Designing a nanobody against a BrnT family toxin

The target is a bacterial toxin of the BrnT family, and the binder is a nanobody, a single antibody domain.

Target sequence: MLFEWDENKNRINKAKHKVDFVTAATVFDDPHSVSRVENVDYSEERWQTIGYAENTLLLLVVHTYRVDDEMVVRIISARKAVGQERKQYENGSF

Starting nanobody: QVQLQESGGGLVQAGGSLRLSCAASGNSDIWNYMGWYRQAPGKEREFVAAIIGERSILYADSVKGRFTISRDNAKNTVYLQMNSLKPEDTAVYYCASGYETYWGQGTQVTVSS

Backbone model:
Amino acid sequence: MLFEWDENKNRINKAKHKVDFVTAATVFDDPHSVSRVENVDYSEERWQTIGYAENTLLLLVVHTYRVDDEMVVRIISARKAVGQERKQYENGSF
Amino acid sequence: QVQLQESGGGLVQAGGSLRLSCAASGNSDIWNYMGWYRQAPGKEREFVAAIIGERSILYADSVKGRFTISRDNAKNTVYLQMNSLKPEDTAVYYCASGYETYWGQGTQVTVSS
């Protein structure tokens, strides 16, 4: 699994949400993370994933998937999960 | 605590079919991501297919239209139906969960020409 992002979006996200995309990528090491497709109207599907980054911080990560030789996650934004999203994580479903 | 057990591998002629199974035991929360990967001798492990959440499915381009991933939630089992098999599909097939966190032992698939 590989990760990619726009570095300008990473800087904006860190300033706005206090989360950088290196940290956000560790959500995909959380085996209990939950994901869903956010919107199917775009030219590429956007996904939301709720999971713990570095085992300490529960995040909502917006991303895409693409598959070349490997699965590639493109991170678009990341922020701390809110109370309803924490419940969704704890229930194991969006 | 999570255990993944693959089965269904074997020897098959080109153009044939196989169905792989991956039975998961332990915590049901790992069901959000169930994936199949494969590794041919001397090559890097590559992604094959994944089912995410209830119905979202990804395929590698090399298997689209030939392979179908599905799940049976009652049995905690994910399947890989492999049709129109080619010698290039020869590999050890691995089941993974929690993205790439938990792995099965692998099952050998050999496609003879």
């Amino acid at each position: 699994m590989l990760f990619e992002w726009d570095e300008n979006k990473n800087r904006i996200n860190k300033a706005k949400h206090k989360v950088d995309f290196v940290t956000a990528a560790t959500v995909f090491d959380d085996p209990h993370s939950v994901s869903r497709v956010e919107n199917v109207d775009y030219s590429e599907e956007r996904w939301q994933t709720i999971g713990y980054a570095e085992n300490t911080l529960l995040l909502l990560v917006v991303h895409t998937y693409r598959v070349d030789d490997e699965m590639v996650v493109r991170i678009i934004s990341a922020r701390k999960a809110v109370g309803q999203e924490r419940k969704q994580y704890e229930n194991g479903s969006f | 605590q999570v255990q993944l057990q693959e089965s269904g591998g074997g020897l098959v002629q080109a153009g044939g079919s196989l169905r792989l199974s991956c039975a998961a035991s332990g915590n049901s929360d790992i069901w959000n991501y169930m994936g199949w990967y494969r590794q041919a001798p001397g090559k890097e492990r590559e992604f094959v297919a994944a089912i995410i959440g209830e119905r979202s499915i990804l395929y590698a381009d090399s298997v689209k239209g030939r392979f179908t991933i599905s799940r049976d939630n009652a049995k905690n089992t994910v399947y890989l139906q492999m049709n129109s098999l080619k010698p290039e599909d020869t590999a050890v097939y691995y089941c993974a969960s929690g993205y790439e966190t938990y792995w099965g032992q692998g099952t050998q698939v050999t496609v003879s020409s």

The site spans a strand surface on the target, including Ser35, Trp47, Tyr65 and Met71, along with helical Phe28 and the loop residues Met1, Pro31 and Ser33. Numbering is sequential along each chain and follows no antibody scheme. All structures and outcomes here are computed, not measured. Each mutant is built from the reference, the best design so far, and mutations always refer to the binder.

1. Problem: Does Y102D give the target a stronger partner than the reference? Solution: No, a weaker one is predicted. The binder's Tyr102, in CDR3, rests against the target's Pro31, and the mutant has no reliable pose. Aromatic rings stack well on proline, which a small, charged aspartate probably cannot match.

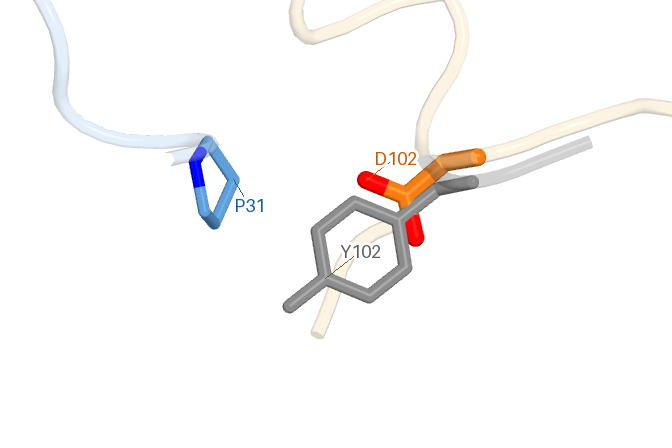
Y102D beside target Pro31, with the old side chain gray, the new one orange and target residues blue. The close-ups each come from a single predicted structure, whose polar contacts are dashed; the text counts only contacts that most of the models share.

2. Problem: Do I30S, I52L and E54S make this binder stickier? Solution: No, it is predicted to be less sticky. Of the three original residues, only Ile52 in CDR2 has steady contacts, with the target's Trp47 and Tyr65. The mutant finds no convincing placement, and no single mutation can be blamed.

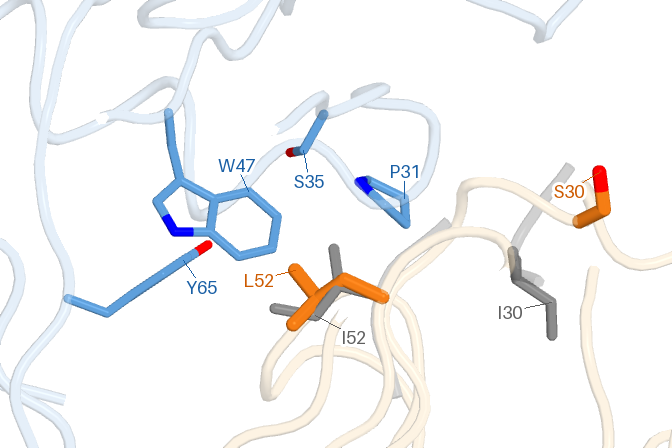
I52L and I30S with target Pro31, Ser35, Trp47 and Tyr65.

3. Problem: Which binds more tightly, the Y99F mutant or the reference? Solution: The reference, by prediction. Tyr99 in CDR3 lies against the target's Met1 and Phe28 and hydrogen-bonds to its Ser35 and Tyr65. Phenylalanine lacks only the hydroxyl, yet the pose becomes uncertain, suggesting that this ring needs a polar group.

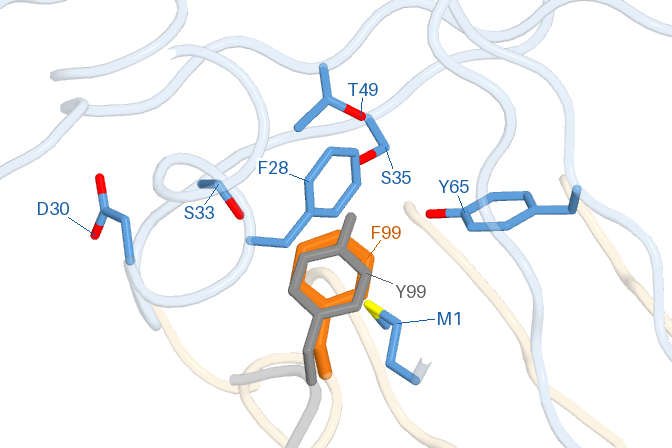
Y99F among target Met1, Phe28, Ser35 and Tyr65.

4. Problem: Where does the Y33Q mutant stand in predicted binding? Solution: Far behind the reference. Tyr33 in CDR1 leans on the target's Met71, and with glutamine no dependable complex emerges. A flexible amide is probably a poor substitute for a ring beside methionine.

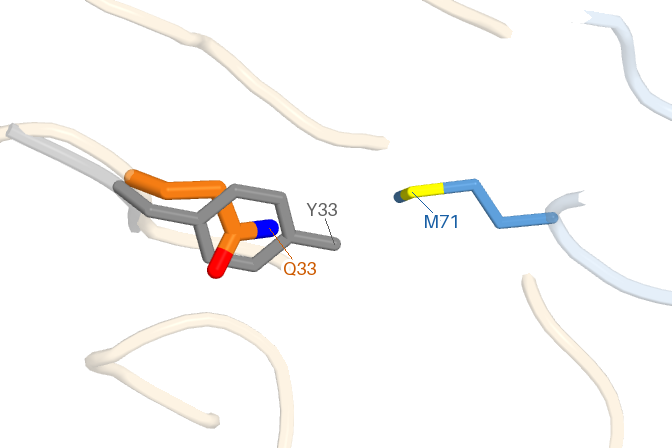
Y33Q next to target Met71.

5. Problem: Estimate whether G98Y improves, impairs or maintains binding. Solution: It is predicted to impair binding severely. Gly98 in CDR3 only grazes the target's Phe28 and Pro31, and the mutant has no settled pose. There may be no room for a ring, or the loop may need glycine's flexibility.

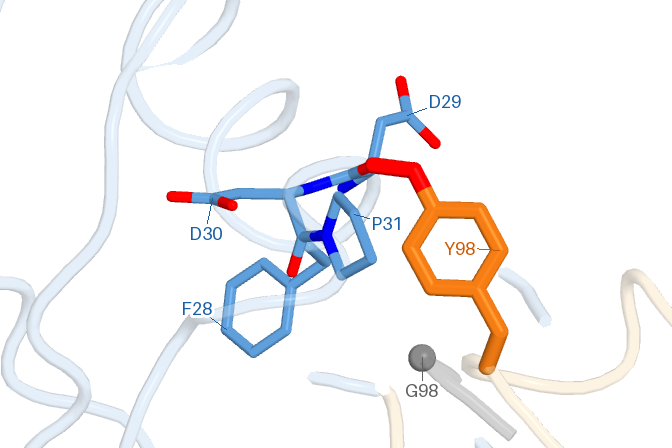
G98Y near target Phe28, Asp29, Asp30 and Pro31.

6. Problem: Is this binder improved by D29F, R55G and T101K? Solution: It appears so, with a large predicted gain. Phe29 in CDR1 meets the target's His32, as the aspartate did, and position 55 in CDR2 has no steady contact before or after. Lys101 in CDR3 stays on the target's Pro31 but loses threonine's hydrogen bond to the backbone of target Asp29. These contacts do not explain the gain. All three mutations enter the reference together.

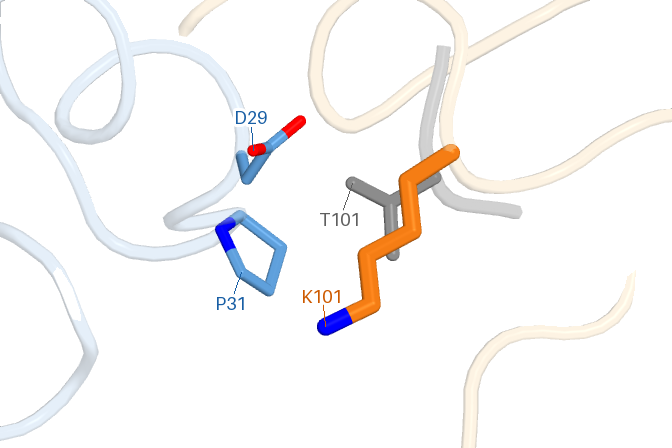
T101K beside target Asp29 and Pro31.

7. Problem: Do Y33R, G98A and E100P give the target a stronger partner? Solution: No, a much weaker one is predicted, with no trustworthy pose. The mutations replace the ring on target Met71, the glycine near target Phe28, and Glu100 in CDR3, which touches target Met1 and hydrogen-bonds to its backbone. Any of them could be responsible.

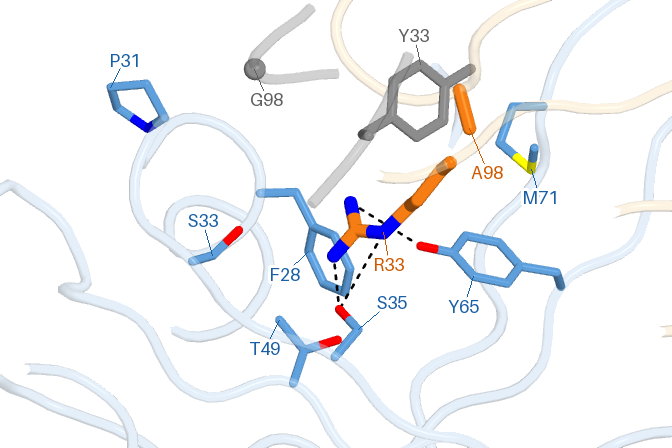
Y33R and G98A with target Phe28, Pro31 and Met71.

8. Problem: Do F29I, N32T and E100T make this binder stickier? Solution: No, far less sticky in the model. Ile29 touches the target's Pro31 instead of its His32. Asn32 in CDR1 hydrogen-bonds to the backbone of target Ser33 and to both backbone and side chain of target Ser35, whereas Thr32 keeps only the Ser33 bond. Thr100 scarcely reaches target Met1, and the binder's Leu58 and Lys101 lose target Met71 and Pro31, respectively. The threonines may be too short, though their effects are not isolated.

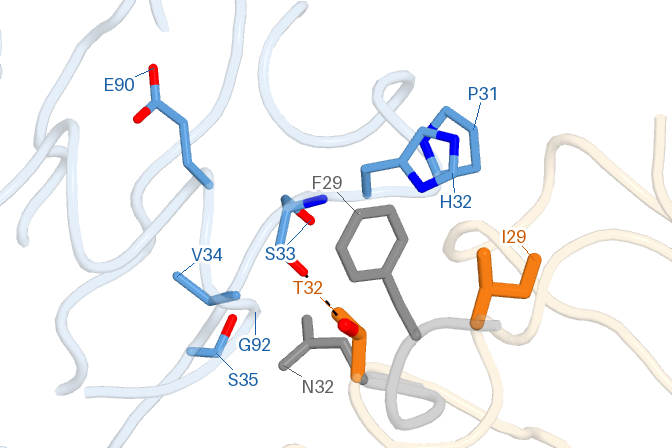
N32T and F29I near target Pro31, His32, Ser33, Val34 and Ser35.

9. Problem: Which binds more tightly, the N32I mutant or the reference? Solution: The reference, by a wide predicted margin. Isoleucine is close to asparagine in size, but its side chain cannot hydrogen-bond, and the mutant has no reliable pose. The amide's bonds along the target's Ser33 to Ser35 stretch likely anchor CDR1.

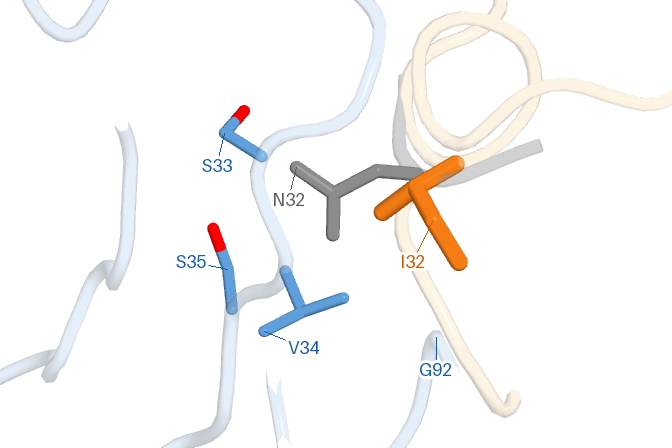
N32I, laid onto the earlier design's pose, beside target Ser33, Val34 and Ser35.

10. Problem: Where does the mutant with I52L, L58Y and E100G stand in predicted binding? Solution: Far behind the reference, with its placement unresolved. In the reference, Leu58 in CDR2 nestles against the target's Tyr65, Val67 and Met71, near Ile52. Tyrosine might crowd this patch, and glycine leaves no side chain for target Met1, but the causes cannot be separated.

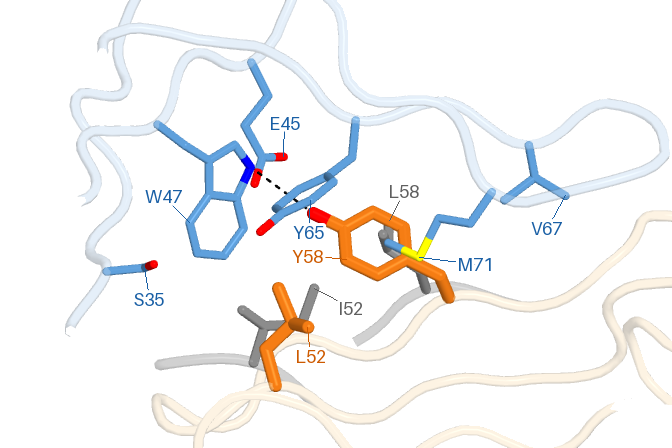
L58Y and I52L with target Trp47, Tyr65, Val67 and Met71.

11. Problem: Estimate whether F29M, G53E and S56G improve, impair or maintain binding. Solution: They likely impair it greatly. Met29 only brushes the target's His32 and nearby residues. In CDR2, Glu53 adds just glancing contact, and Gly56 nearly loses serine's hold on target Trp47. The binder's Glu54 gains target Arg36, but its Asn32 loses target Val34 and both bonds to Ser35, suggesting a shifted fit.

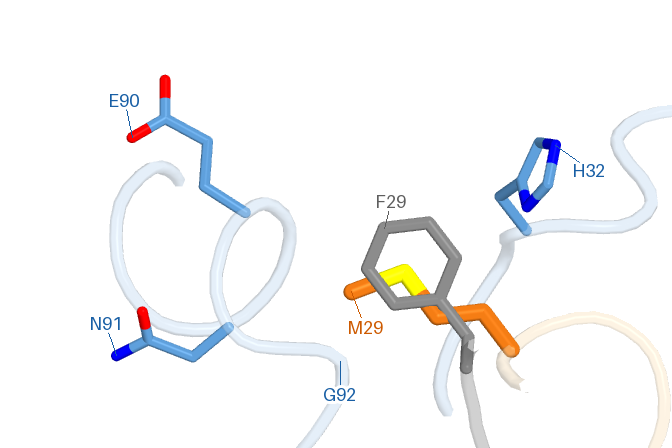
F29M near target His32, Glu90, Asn91 and Gly92.

12. Problem: Is this binder improved by I52L, L58F and Y99W? Solution: It appears not; predicted binding worsens sharply. All three original residues touch the target's Tyr65, so one surface meets three new shapes at once. No convincing pose results, which says little about each mutation alone.

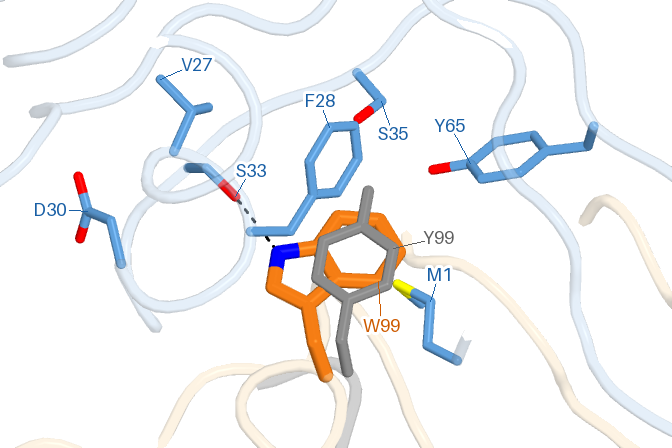
Y99W among target Met1, Phe28, Ser33, Ser35 and Tyr65.

13. Problem: Does I52L alone give the target a stronger partner? Solution: No, a much weaker one is predicted. Leu52 keeps the target's Trp47 but loses its Tyr65. Again the binder's Glu54 gains target Arg36 while its Asn32 loses both bonds to target Ser35, and framework Phe47 leaves target Glu70. Leucine branches one carbon farther out than isoleucine, which may reseat the binder.

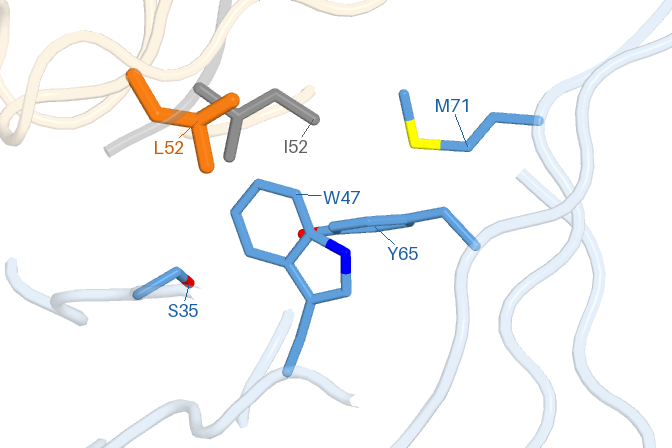
I52L with target Ser35, Trp47, Tyr65 and Met71.

14. Problem: Does Y99W alone make this binder stickier? Solution: Yes, it is predicted to be stickier. Trp99 keeps the target's Met1 and Phe28, gives up its Ser35 and Tyr65, and hydrogen-bonds instead to its Ser33 and Asp30 backbone. The binder's Leu58 loses target Met71. Tryptophan probably suits this spot because it offers a broader ring that, unlike phenylalanine, can still donate a hydrogen bond. Y99W joins the reference.

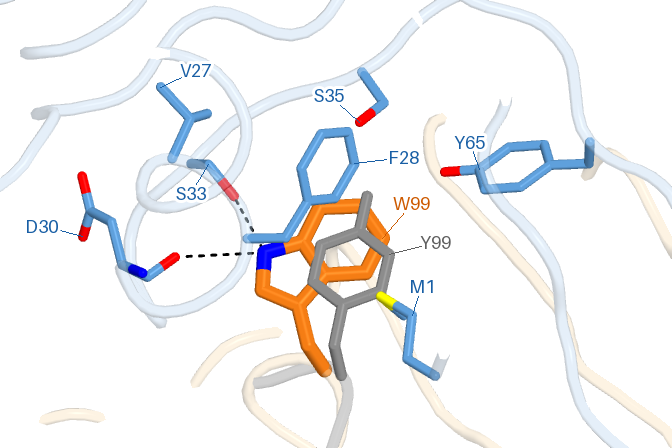
Y99W with target Met1, Phe28, Asp30, Ser33, Ser35 and Tyr65.

15. Problem: Which binds more tightly, the mutant with E54D, W99H and E100F or the reference? Solution: The reference is strongly favored in the prediction, and the mutant's pose is uncertain. Glu54 merely skims the target's Ser35, but Trp99 and Glu100 both hold its Met1. Histidine can hydrogen-bond yet may be too small, although the other mutations could equally be at fault.

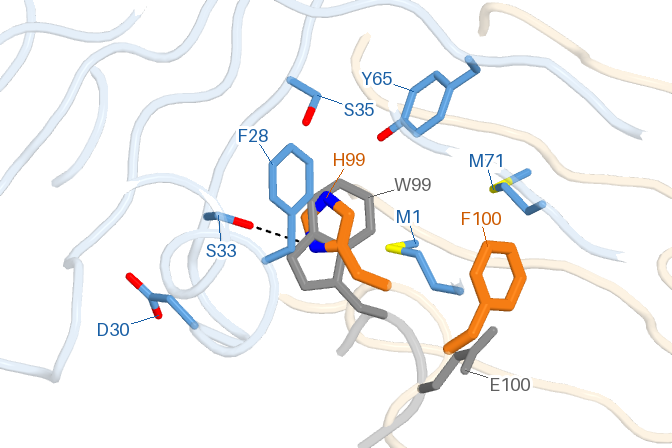
W99H and E100F near target Met1, Phe28, Asp30 and Ser33.

16. Problem: With Trp99 in place, where does the I52L mutant stand in predicted binding? Solution: Far behind the reference. Leu52 now keeps both Trp47 and Tyr65 on the target, and the binder's Glu54 again gains target Arg36. Its Asn32 loses target Val34 and both bonds to Ser35. Those bonds vanish in both single I52L mutants, so the cost probably comes from disturbing CDR1.

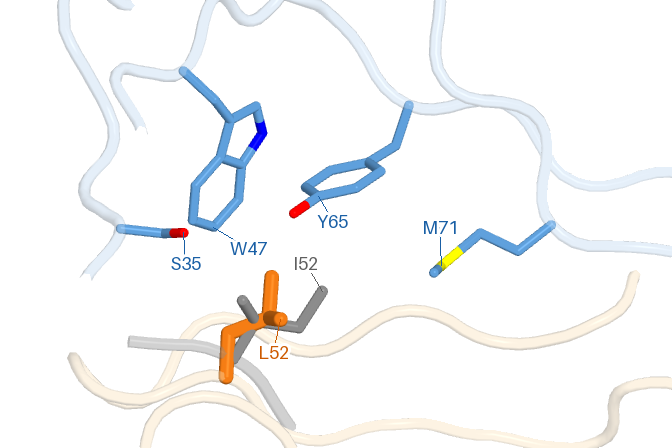
I52L beside target Ser35, Trp47, Tyr65 and Met71.

The best design is mutant 14, which carries D29F, R55G, Y99W and T101K. It has a confidently modelled interface and is predicted to bind far better than the start.

Final nanobody: QVQLQESGGGLVQAGGSLRLSCAASGNSFIWNYMGWYRQAPGKEREFVAAIIGEGSILYADSVKGRFTISRDNAKNTVYLQMNSLKPEDTAVYYCASGWEKYWGQGTQVTVSS

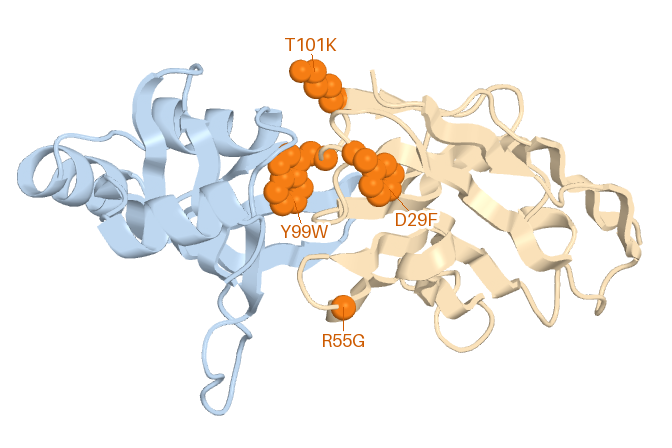
The whole final complex, with the target pale blue, the binder pale orange and side chains that differ from the start as orange spheres.

The predictions favor an asparagine at binder position 32, hydrogen-bonding to the target's Ser33 and Ser35, and an isoleucine at 52 against its Trp47 and Tyr65. Position 99 does best with a large, hydrogen-bonding ring on target Met1 and Phe28, tryptophan ahead of tyrosine. The tyrosines at 33 and 102 are worth keeping for target Met71 and Pro31, as is glycine at 98.

Phe29, Gly55 and Lys101 are favored only as a set. Support for Ser56, Leu58 and Glu100 is weaker, since they change only in combinations. The binder's Phe47 on target Val67, Glu70 and Met71 is untested, as is the possible repulsion between its Glu46 and target Asp69.

The predictions argue against leucine at 52, bulk at 98, a purely nonpolar side chain at 32 or 99, and trading the rings at 33 and 102 for smaller polar groups.